Scientist: The target is the UPF0235 protein BWZ02_01255, from bacteria: MSTSPNPAAANTPAWLRPHSNGVLLRLHVQPRAGRTEVCGEFGDRLKLRVAGPPVDNKANREIIAFLAKALAVSRGEITIVRGETGRDKDVLAHGVTAAAAAAALRT

The starting nanobody, numbered sequentially along its chain, is: QVQLVESGGGLVQAGGSLRLSCGASGTDSILLLMGWYRQASGKQRELVASITSEGFINYADSVKGRFTISRDNAKNTVYLQMNSLKPEDTAVYYCKAFMERGGYFNLYWGQGTQVTVSS

This is the structural model for those sequences.
Amino acid sequence: MSTSPNPAAANTPAWLRPHSNGVLLRLHVQPRAGRTEVCGEFGDRLKLRVAGPPVDNKANREIIAFLAKALAVSRGEITIVRGETGRDKDVLAHGVTAAAAAAALRT
Amino acid sequence: QVQLVESGGGLVQAGGSLRLSCGASGTDSILLLMGWYRQASGKQRELVASITSEGFINYADSVKGRFTISRDNAKNTVYLQMNSLKPEDTAVYYCKAFMERGGYFNLYWGQGTQVTVSS
């Protein structure tokens, strides 16, 4: 007889924190790229190049759109909760497991 | 123990207004995100409005221009001013709070408050 807890949280990258309704993503953002793409890790954060200039909300909207597509959730499930105007951002994503998010963002 | 308490719901005629409040008690933690979701009978819970501790606001398209979210950081309280109410706004409204304490993240929901808009 065995009961096996789900071990996925034990191998979660430093940039990904599970919570009861999804994940929190810790990002380091580099704007003014030619395309939006994941670029590995920067410290304990996931590095993301972001297409376009860092003006007003354009970079943040691009980040939300990219993550929604990558995580297969609607844009309403993605919220920047810290660092709206800075390069280090904490992003809340609803409706995705830690395992799915890690798989989707490990290019 | 963190608790979220909603108030201000009720019955109102179409075109009317209500103001919802949600206070967070039991913590001195930083509330990174507070907001409102709603669930109409037979439908899934949907975002209405959210506001971050840095003041970044999101609204659902269906409420833009009619609803205004605000927060009082000193009281850990979020408000939703709902104007020009429509029967389609009838739902249970839930407060949500996302907080950080010592590097750990926690998500809390209130118990909900009923808003009924009669035609």

Every structure and binding outcome here comes from computation, not from experiment.

In round one, is binding predicted to be tighter or looser after N58K, in the binder's CDR2?

Colleague: Neither, really. N58 only grazes the target's T79, while the longer lysine hydrogen-bonds to T79 and the backbone of I78. Exposed hydrogen bonds compete with water, which may explain why they add so little. The starting design remains the current lead.

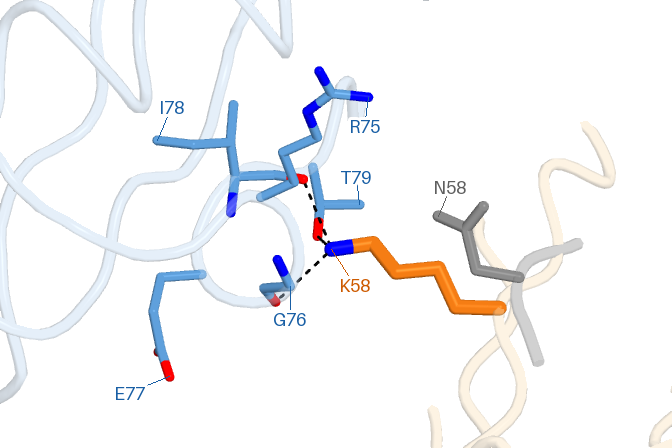
N58K near target I78 and T79, with the old side chain gray, the new one orange and target residues blue. Only one of the repeated predictions is pictured each time, with dashes for its possible hydrogen bonds; the text counts only contacts that most of the models share.

Scientist: Suppose I say L32M/N58S, in CDR1 and CDR2, would impair predicted recognition of the target. True?

Colleague: True, it would be impaired. L32 rests against the target's V81 and R82, and the variant has no reliable pose. Flexible methionine may fit there less snugly, but with serine arriving at 58 too, neither swap can take the blame alone.

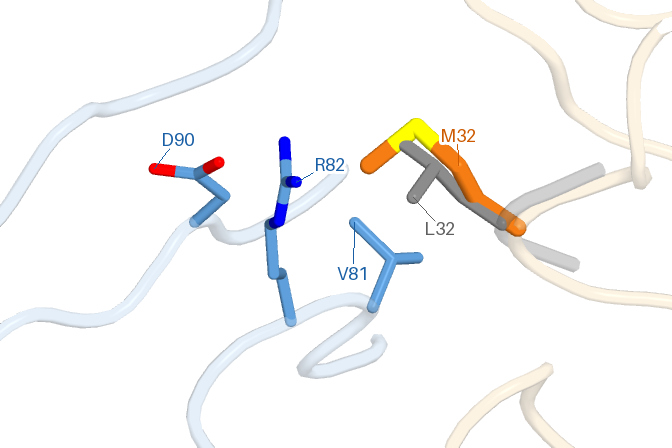
L32M beside target V81, R82 and D90.

Scientist: True or false: L107D, in CDR3, would outperform the current lead in predicted binding.

Colleague: False, it would underperform. L107 lies against the target's N21. Aspartate's placement is uncertain, but it trades a hydrophobic side chain for a charge that is probably costly to shield from water.

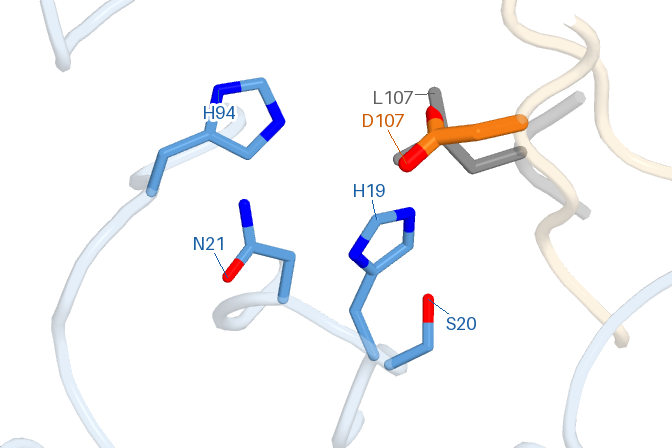
L107D near target H19, S20, N21 and H94.

Scientist: Tighter or looser predicted binding after L107I?

Colleague: Looser, with no dependable arrangement on the target. Isoleucine is as hydrophobic as leucine but branches closer to the backbone, so I infer that shape also matters beside the target's N21.

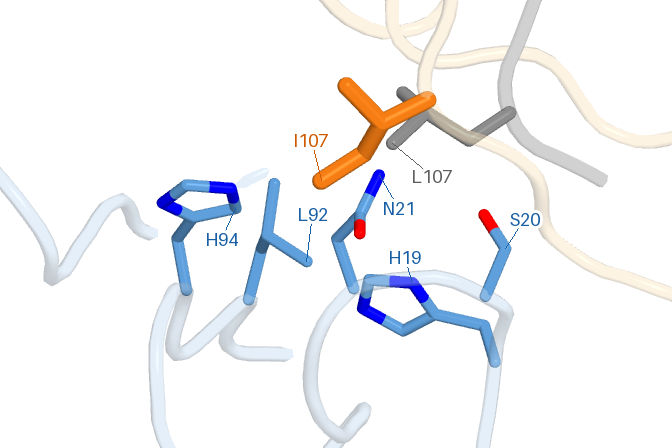
L107I among target H19, S20, N21, L92 and H94.

Scientist: L33F, in CDR1, would weaken recognition in the model. Is that so?

Colleague: Yes, it would. L33 makes a hydrophobic contact with V81, on a target strand. A rigid ring may be too bulky there, though the variant's pose is too uncertain to show a clash.

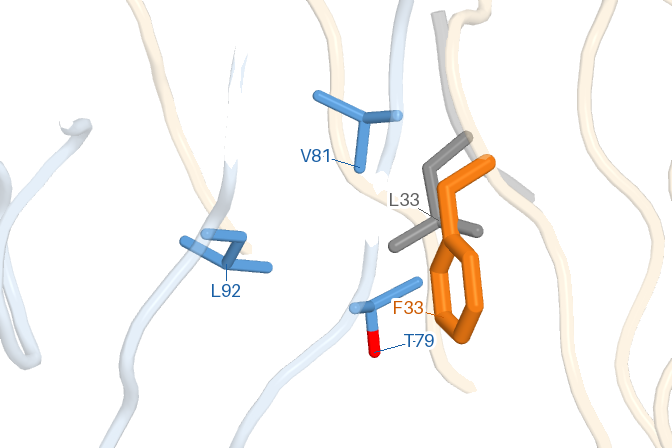
L33F near target T79, V81 and L92.

Scientist: Would L32R be expected to outperform the current lead?

Colleague: No, it would underperform. It replaces the leucine against the target's V81 and R82, and no convincing complex emerges. A positive charge plausibly suits neither the nonpolar valine nor another arginine.

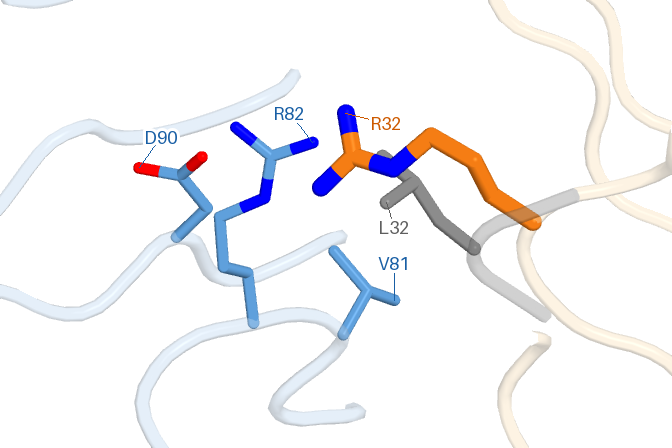
L32R beside target V81, R82 and D90.

Scientist: Does F56L, in CDR2, tighten or loosen predicted binding?

Colleague: Neither, really. Leucine leans on the target's loop residue E84 as phenylalanine does, so the ring seems dispensable. Elsewhere, binder L32 loses contact with target R82, and binder L33 with target V81. The current lead keeps F56.

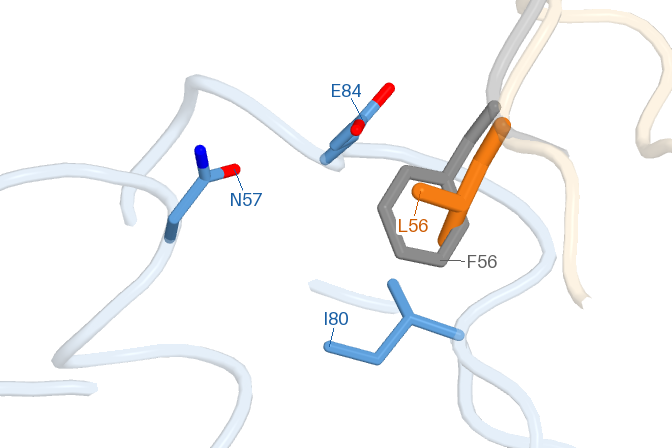
F56L with target N57, I80 and E84.

Scientist: My next statement is that L32A would impair predicted recognition. True?

Colleague: True. The modelled binder finds no firm placement, and alanine is probably too short to cover the target's V81 and R82 as leucine does.

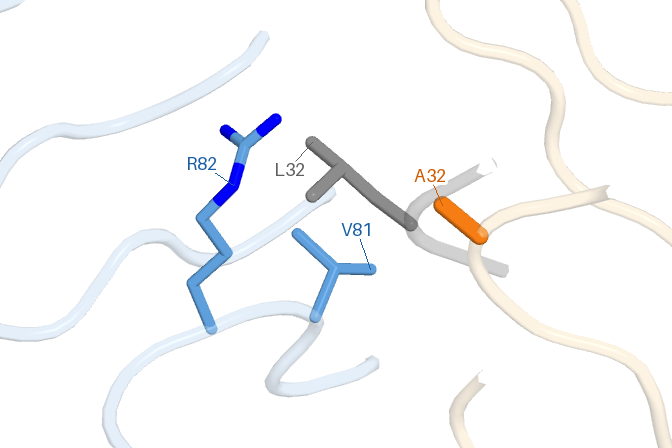
L32A beside target V81 and R82.

Scientist: True or false: F56S/E100I, in CDR2 and CDR3, would beat the current lead in predicted binding.

Colleague: False, it would fall behind, with an unresolved pose. Serine offers less surface than F56 does to the target's E84, and isoleucine cannot reproduce E100's salt bridge with target R82. Either loss could matter.

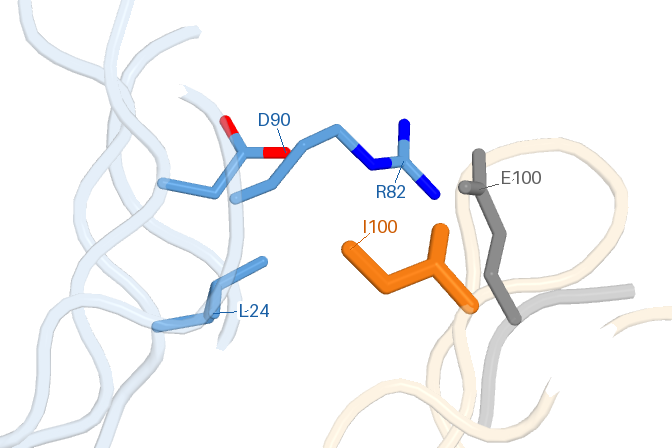
E100I near target L24, R82 and D90.

Scientist: Tighter or looser in the model after F98V/L107H, both in CDR3?

Colleague: Much looser. F98 spans the target's H19, L24 and L92, and L107 meets its N21. Valine could leave a gap while histidine brings a polar ring, but without a trustworthy pose or either swap alone, I can't separate their effects.

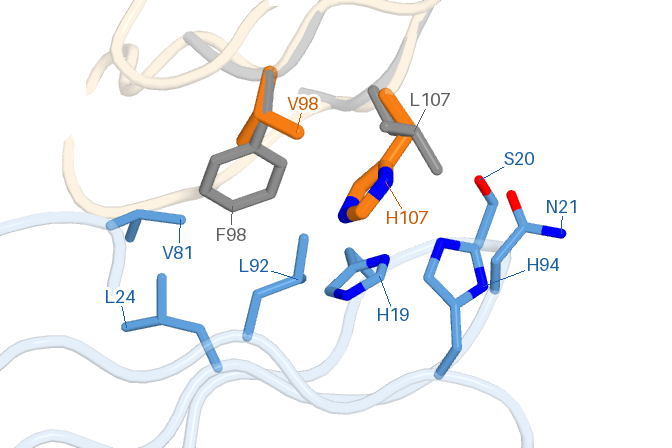
F98V/L107H laid onto the earlier design's pose, near target H19, N21, L24 and L92.

Scientist: Is it true that M99F/E100R, also in CDR3, would impair predicted recognition?

Colleague: It is, and the complex becomes uncertain. M99 has no consistent target contact, while E100 pairs with the target's R82. Reversing that charge could turn attraction into repulsion, although phenylalanine might also disturb the loop.

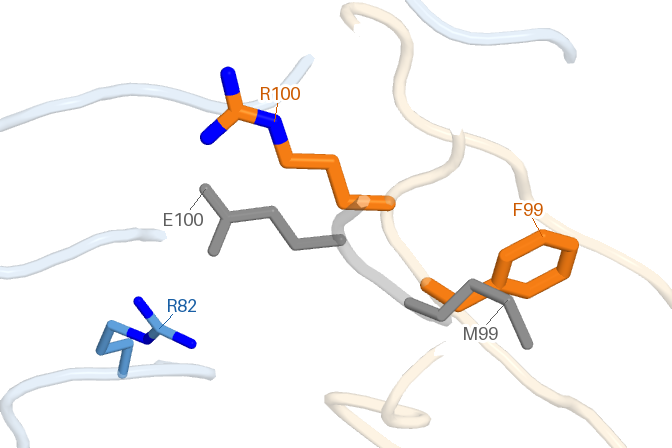
M99F/E100R near target R82.

Scientist: Would L32Y outperform the current lead in the predictions?

Colleague: No, it would underperform, again without a settled pose. With smaller, charged and aromatic replacements all faring worse, the surface at the target's V81 and R82 seems to favor leucine's size and nonpolar shape.

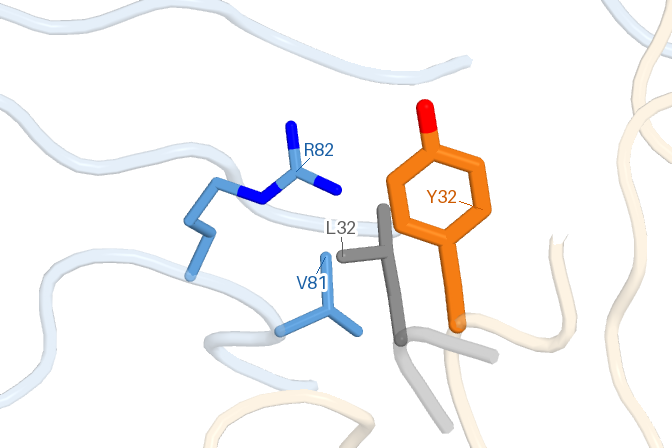
L32Y beside target V81 and R82.

Scientist: Should we expect tighter or looser binding after F98Y?

Colleague: Looser. Tyrosine adds just a hydroxyl to the ring that sits against the target's H19, L24 and L92. That largely hydrophobic patch may offer it no room or partner, though the pose is too doubtful to say.

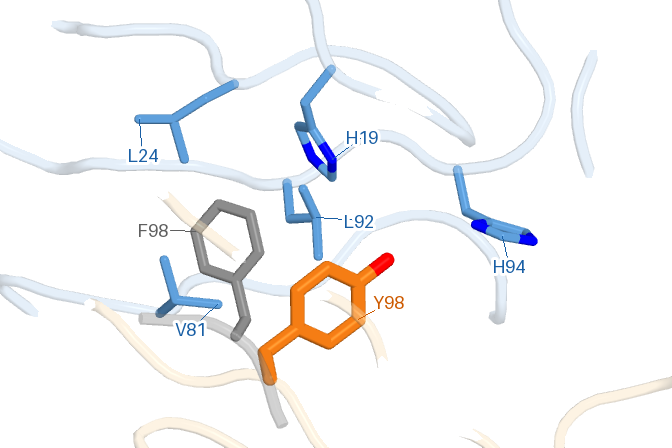
F98Y among target H19, L24, V81, L92 and H94.

Scientist: F105L, in CDR3, would impair predicted recognition. True?

Colleague: Not true; it stays about steady. Leucine keeps F105's contacts with the target's R17 and L24 and adds H19, so a ring appears optional. Binder L47 now meets target G76, F56 meets target I64, and E100 forms a salt bridge with target R17, while L32 leaves target V81. The swap isn't kept.

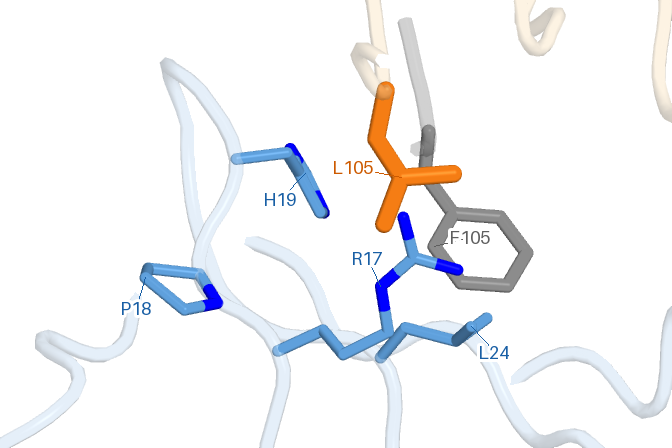
F105L near target R17, P18, H19 and L24.

Scientist: True or false: K96L, at the base of CDR3, would outperform the current lead in predicted binding.

Colleague: True, it would, and it becomes the current lead. K96 only skims the target's L92 and H94, and leucine makes no lasting contact, so the benefit looks indirect. Binder Y37 gains a hydrogen bond to the target's G76 backbone, F98 reaches target V81, and L107 reaches target H19, while T52 loses V81. Removing a charge may let neighboring residues settle closer.

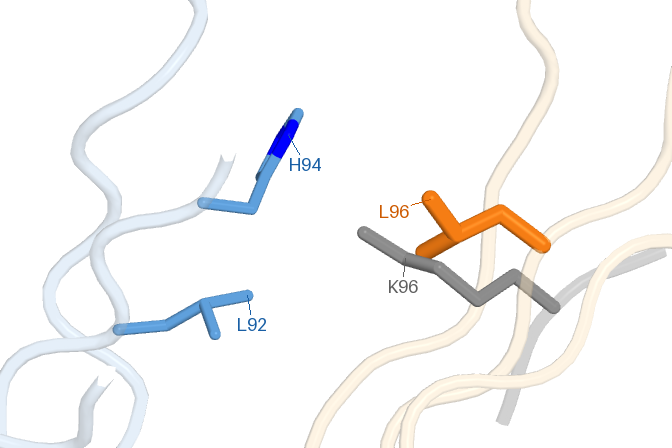
K96L near target L92 and H94.

Scientist: With K96L in place, is predicted binding tighter or looser after G103D/F105H, in CDR3?

Colleague: Tighter, so both swaps join the current lead. G103 has no regular target contact, whereas aspartate forms a salt bridge with the target's R17. Histidine at 105 keeps the contact with target L24 but gives up R17. The charge pair is a plausible cause, though neither swap appears alone.

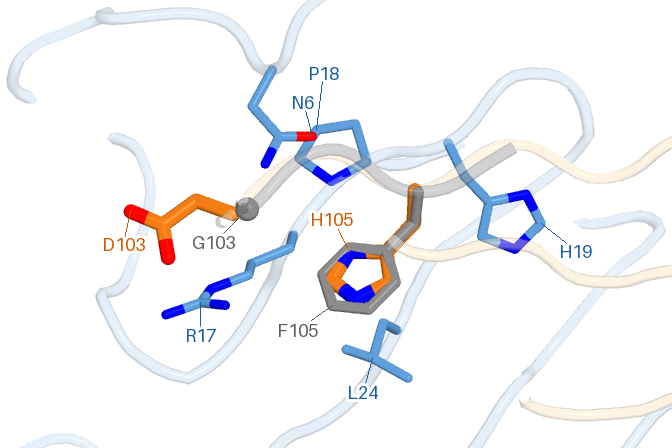
G103D/F105H near target R17, H19 and L24.

Scientist: Say I claim that N106T/L107H, in CDR3, would impair predicted recognition. True?

Colleague: True, and severely, leaving no credible pose. N106 merely brushes the target's H19 and S20, but L107 now nestles against its H19, N21 and H94, with a backbone hydrogen bond to S20. Losing that leucine is the likelier cause, given the earlier swaps there, but threonine may contribute.

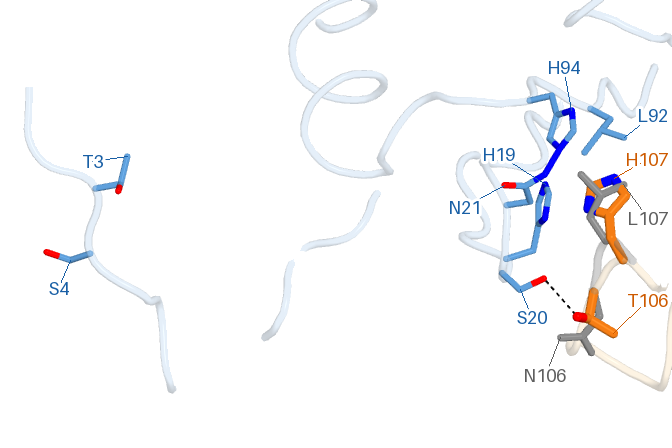
N106T/L107H near target H19, S20, N21 and H94.

Scientist: True or false: S50N, in CDR2, would outperform the current lead in predicted binding.

Colleague: True, by a wide margin, and it is carried forward. Serine hardly reaches the target's T79, while the longer asparagine hydrogen-bonds to it. Binder L107 also gains contact with target L92. Since K58 bonds to T79 without benefit, I infer that the bond's position, or the accompanying fit, is what counts.

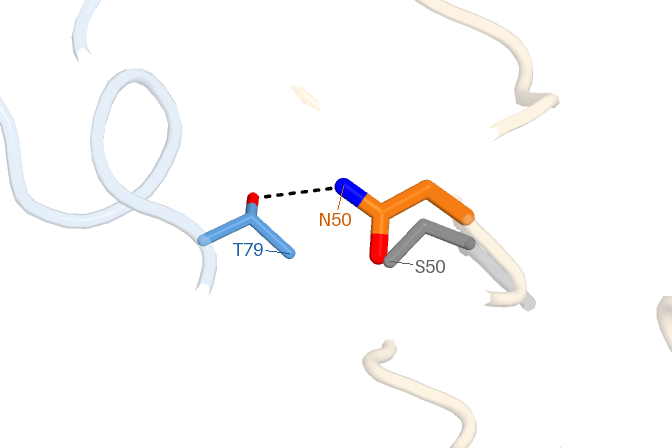
S50N beside target T79.

Scientist: Tighter or looser predicted binding after L33H/N50L, in CDR1 and CDR2?

Colleague: Far looser, with no reliable placement, so the current lead stands. L33 covers the target's T79 and V81, and N50 hydrogen-bonds to T79. The swaps put a polar ring at a hydrophobic contact and remove the bonding amide, and either could be responsible.

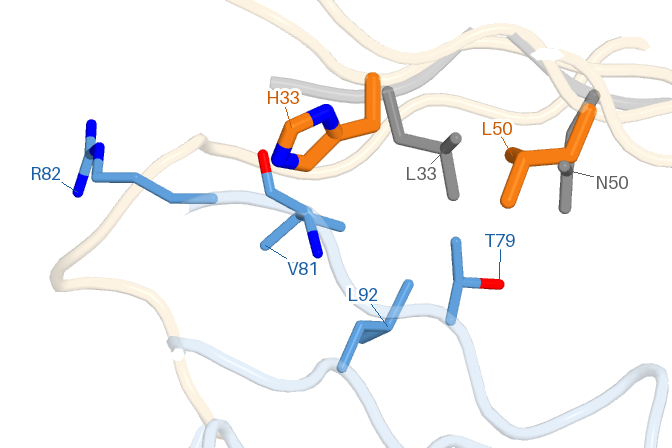
L33H/N50L laid onto the earlier design's pose, near target T79, V81, R82 and L92.

Scientist: Which design comes out best overall?

Colleague: The one carrying S50N/K96L/G103D/F105H, which has a confidently modelled interface and is predicted to bind far better than the start: QVQLVESGGGLVQAGGSLRLSCGASGTDSILLLMGWYRQASGKQRELVANITSEGFINYADSVKGRFTISRDNAKNTVYLQMNSLKPEDTAVYYCLAFMERGDYHNLYWGQGTQVTVSS

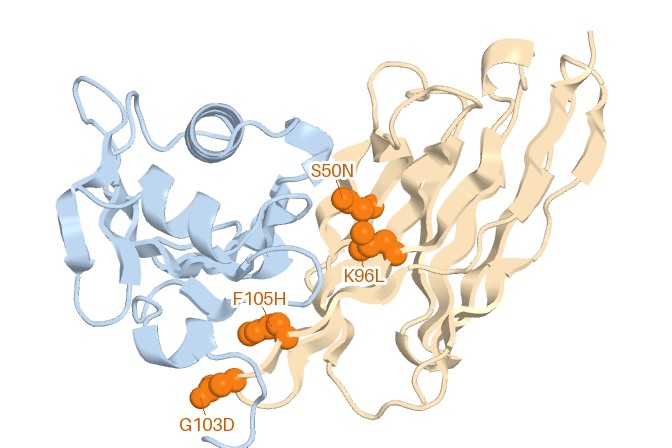
The whole final complex, with the target pale blue, the binder pale orange and side chains that differ from the start as orange spheres.

Scientist: So what does this target want from a binder?

Colleague: The predictions favor well-fitted hydrophobic side chains across its strands and the adjoining loop. That means binder L32 and L33 over target V81, F98 against target H19, L24, V81 and L92, and L107 against target H19, N21, L92 and H94. They also favor leucine over lysine at binder position 96, apparently indirectly.

Around these, they favor well-placed polar partners: binder N50 for target T79, and acidic E100 and D103 for target R82 and R17. Binder E54 hydrogen-bonds to the target backbone at G83 and E84, while framework Y37 and W109 bond to target H94 and N21, respectively, though no swap tests those.

Binder positions 56, 58 and 105 appear more tolerant. The predictions argue against replacing the leucines at 32, 33 and 107, adding a hydroxyl at 98 and, less certainly because those swaps come in pairs, giving up the acid at 100 or the amide at 50.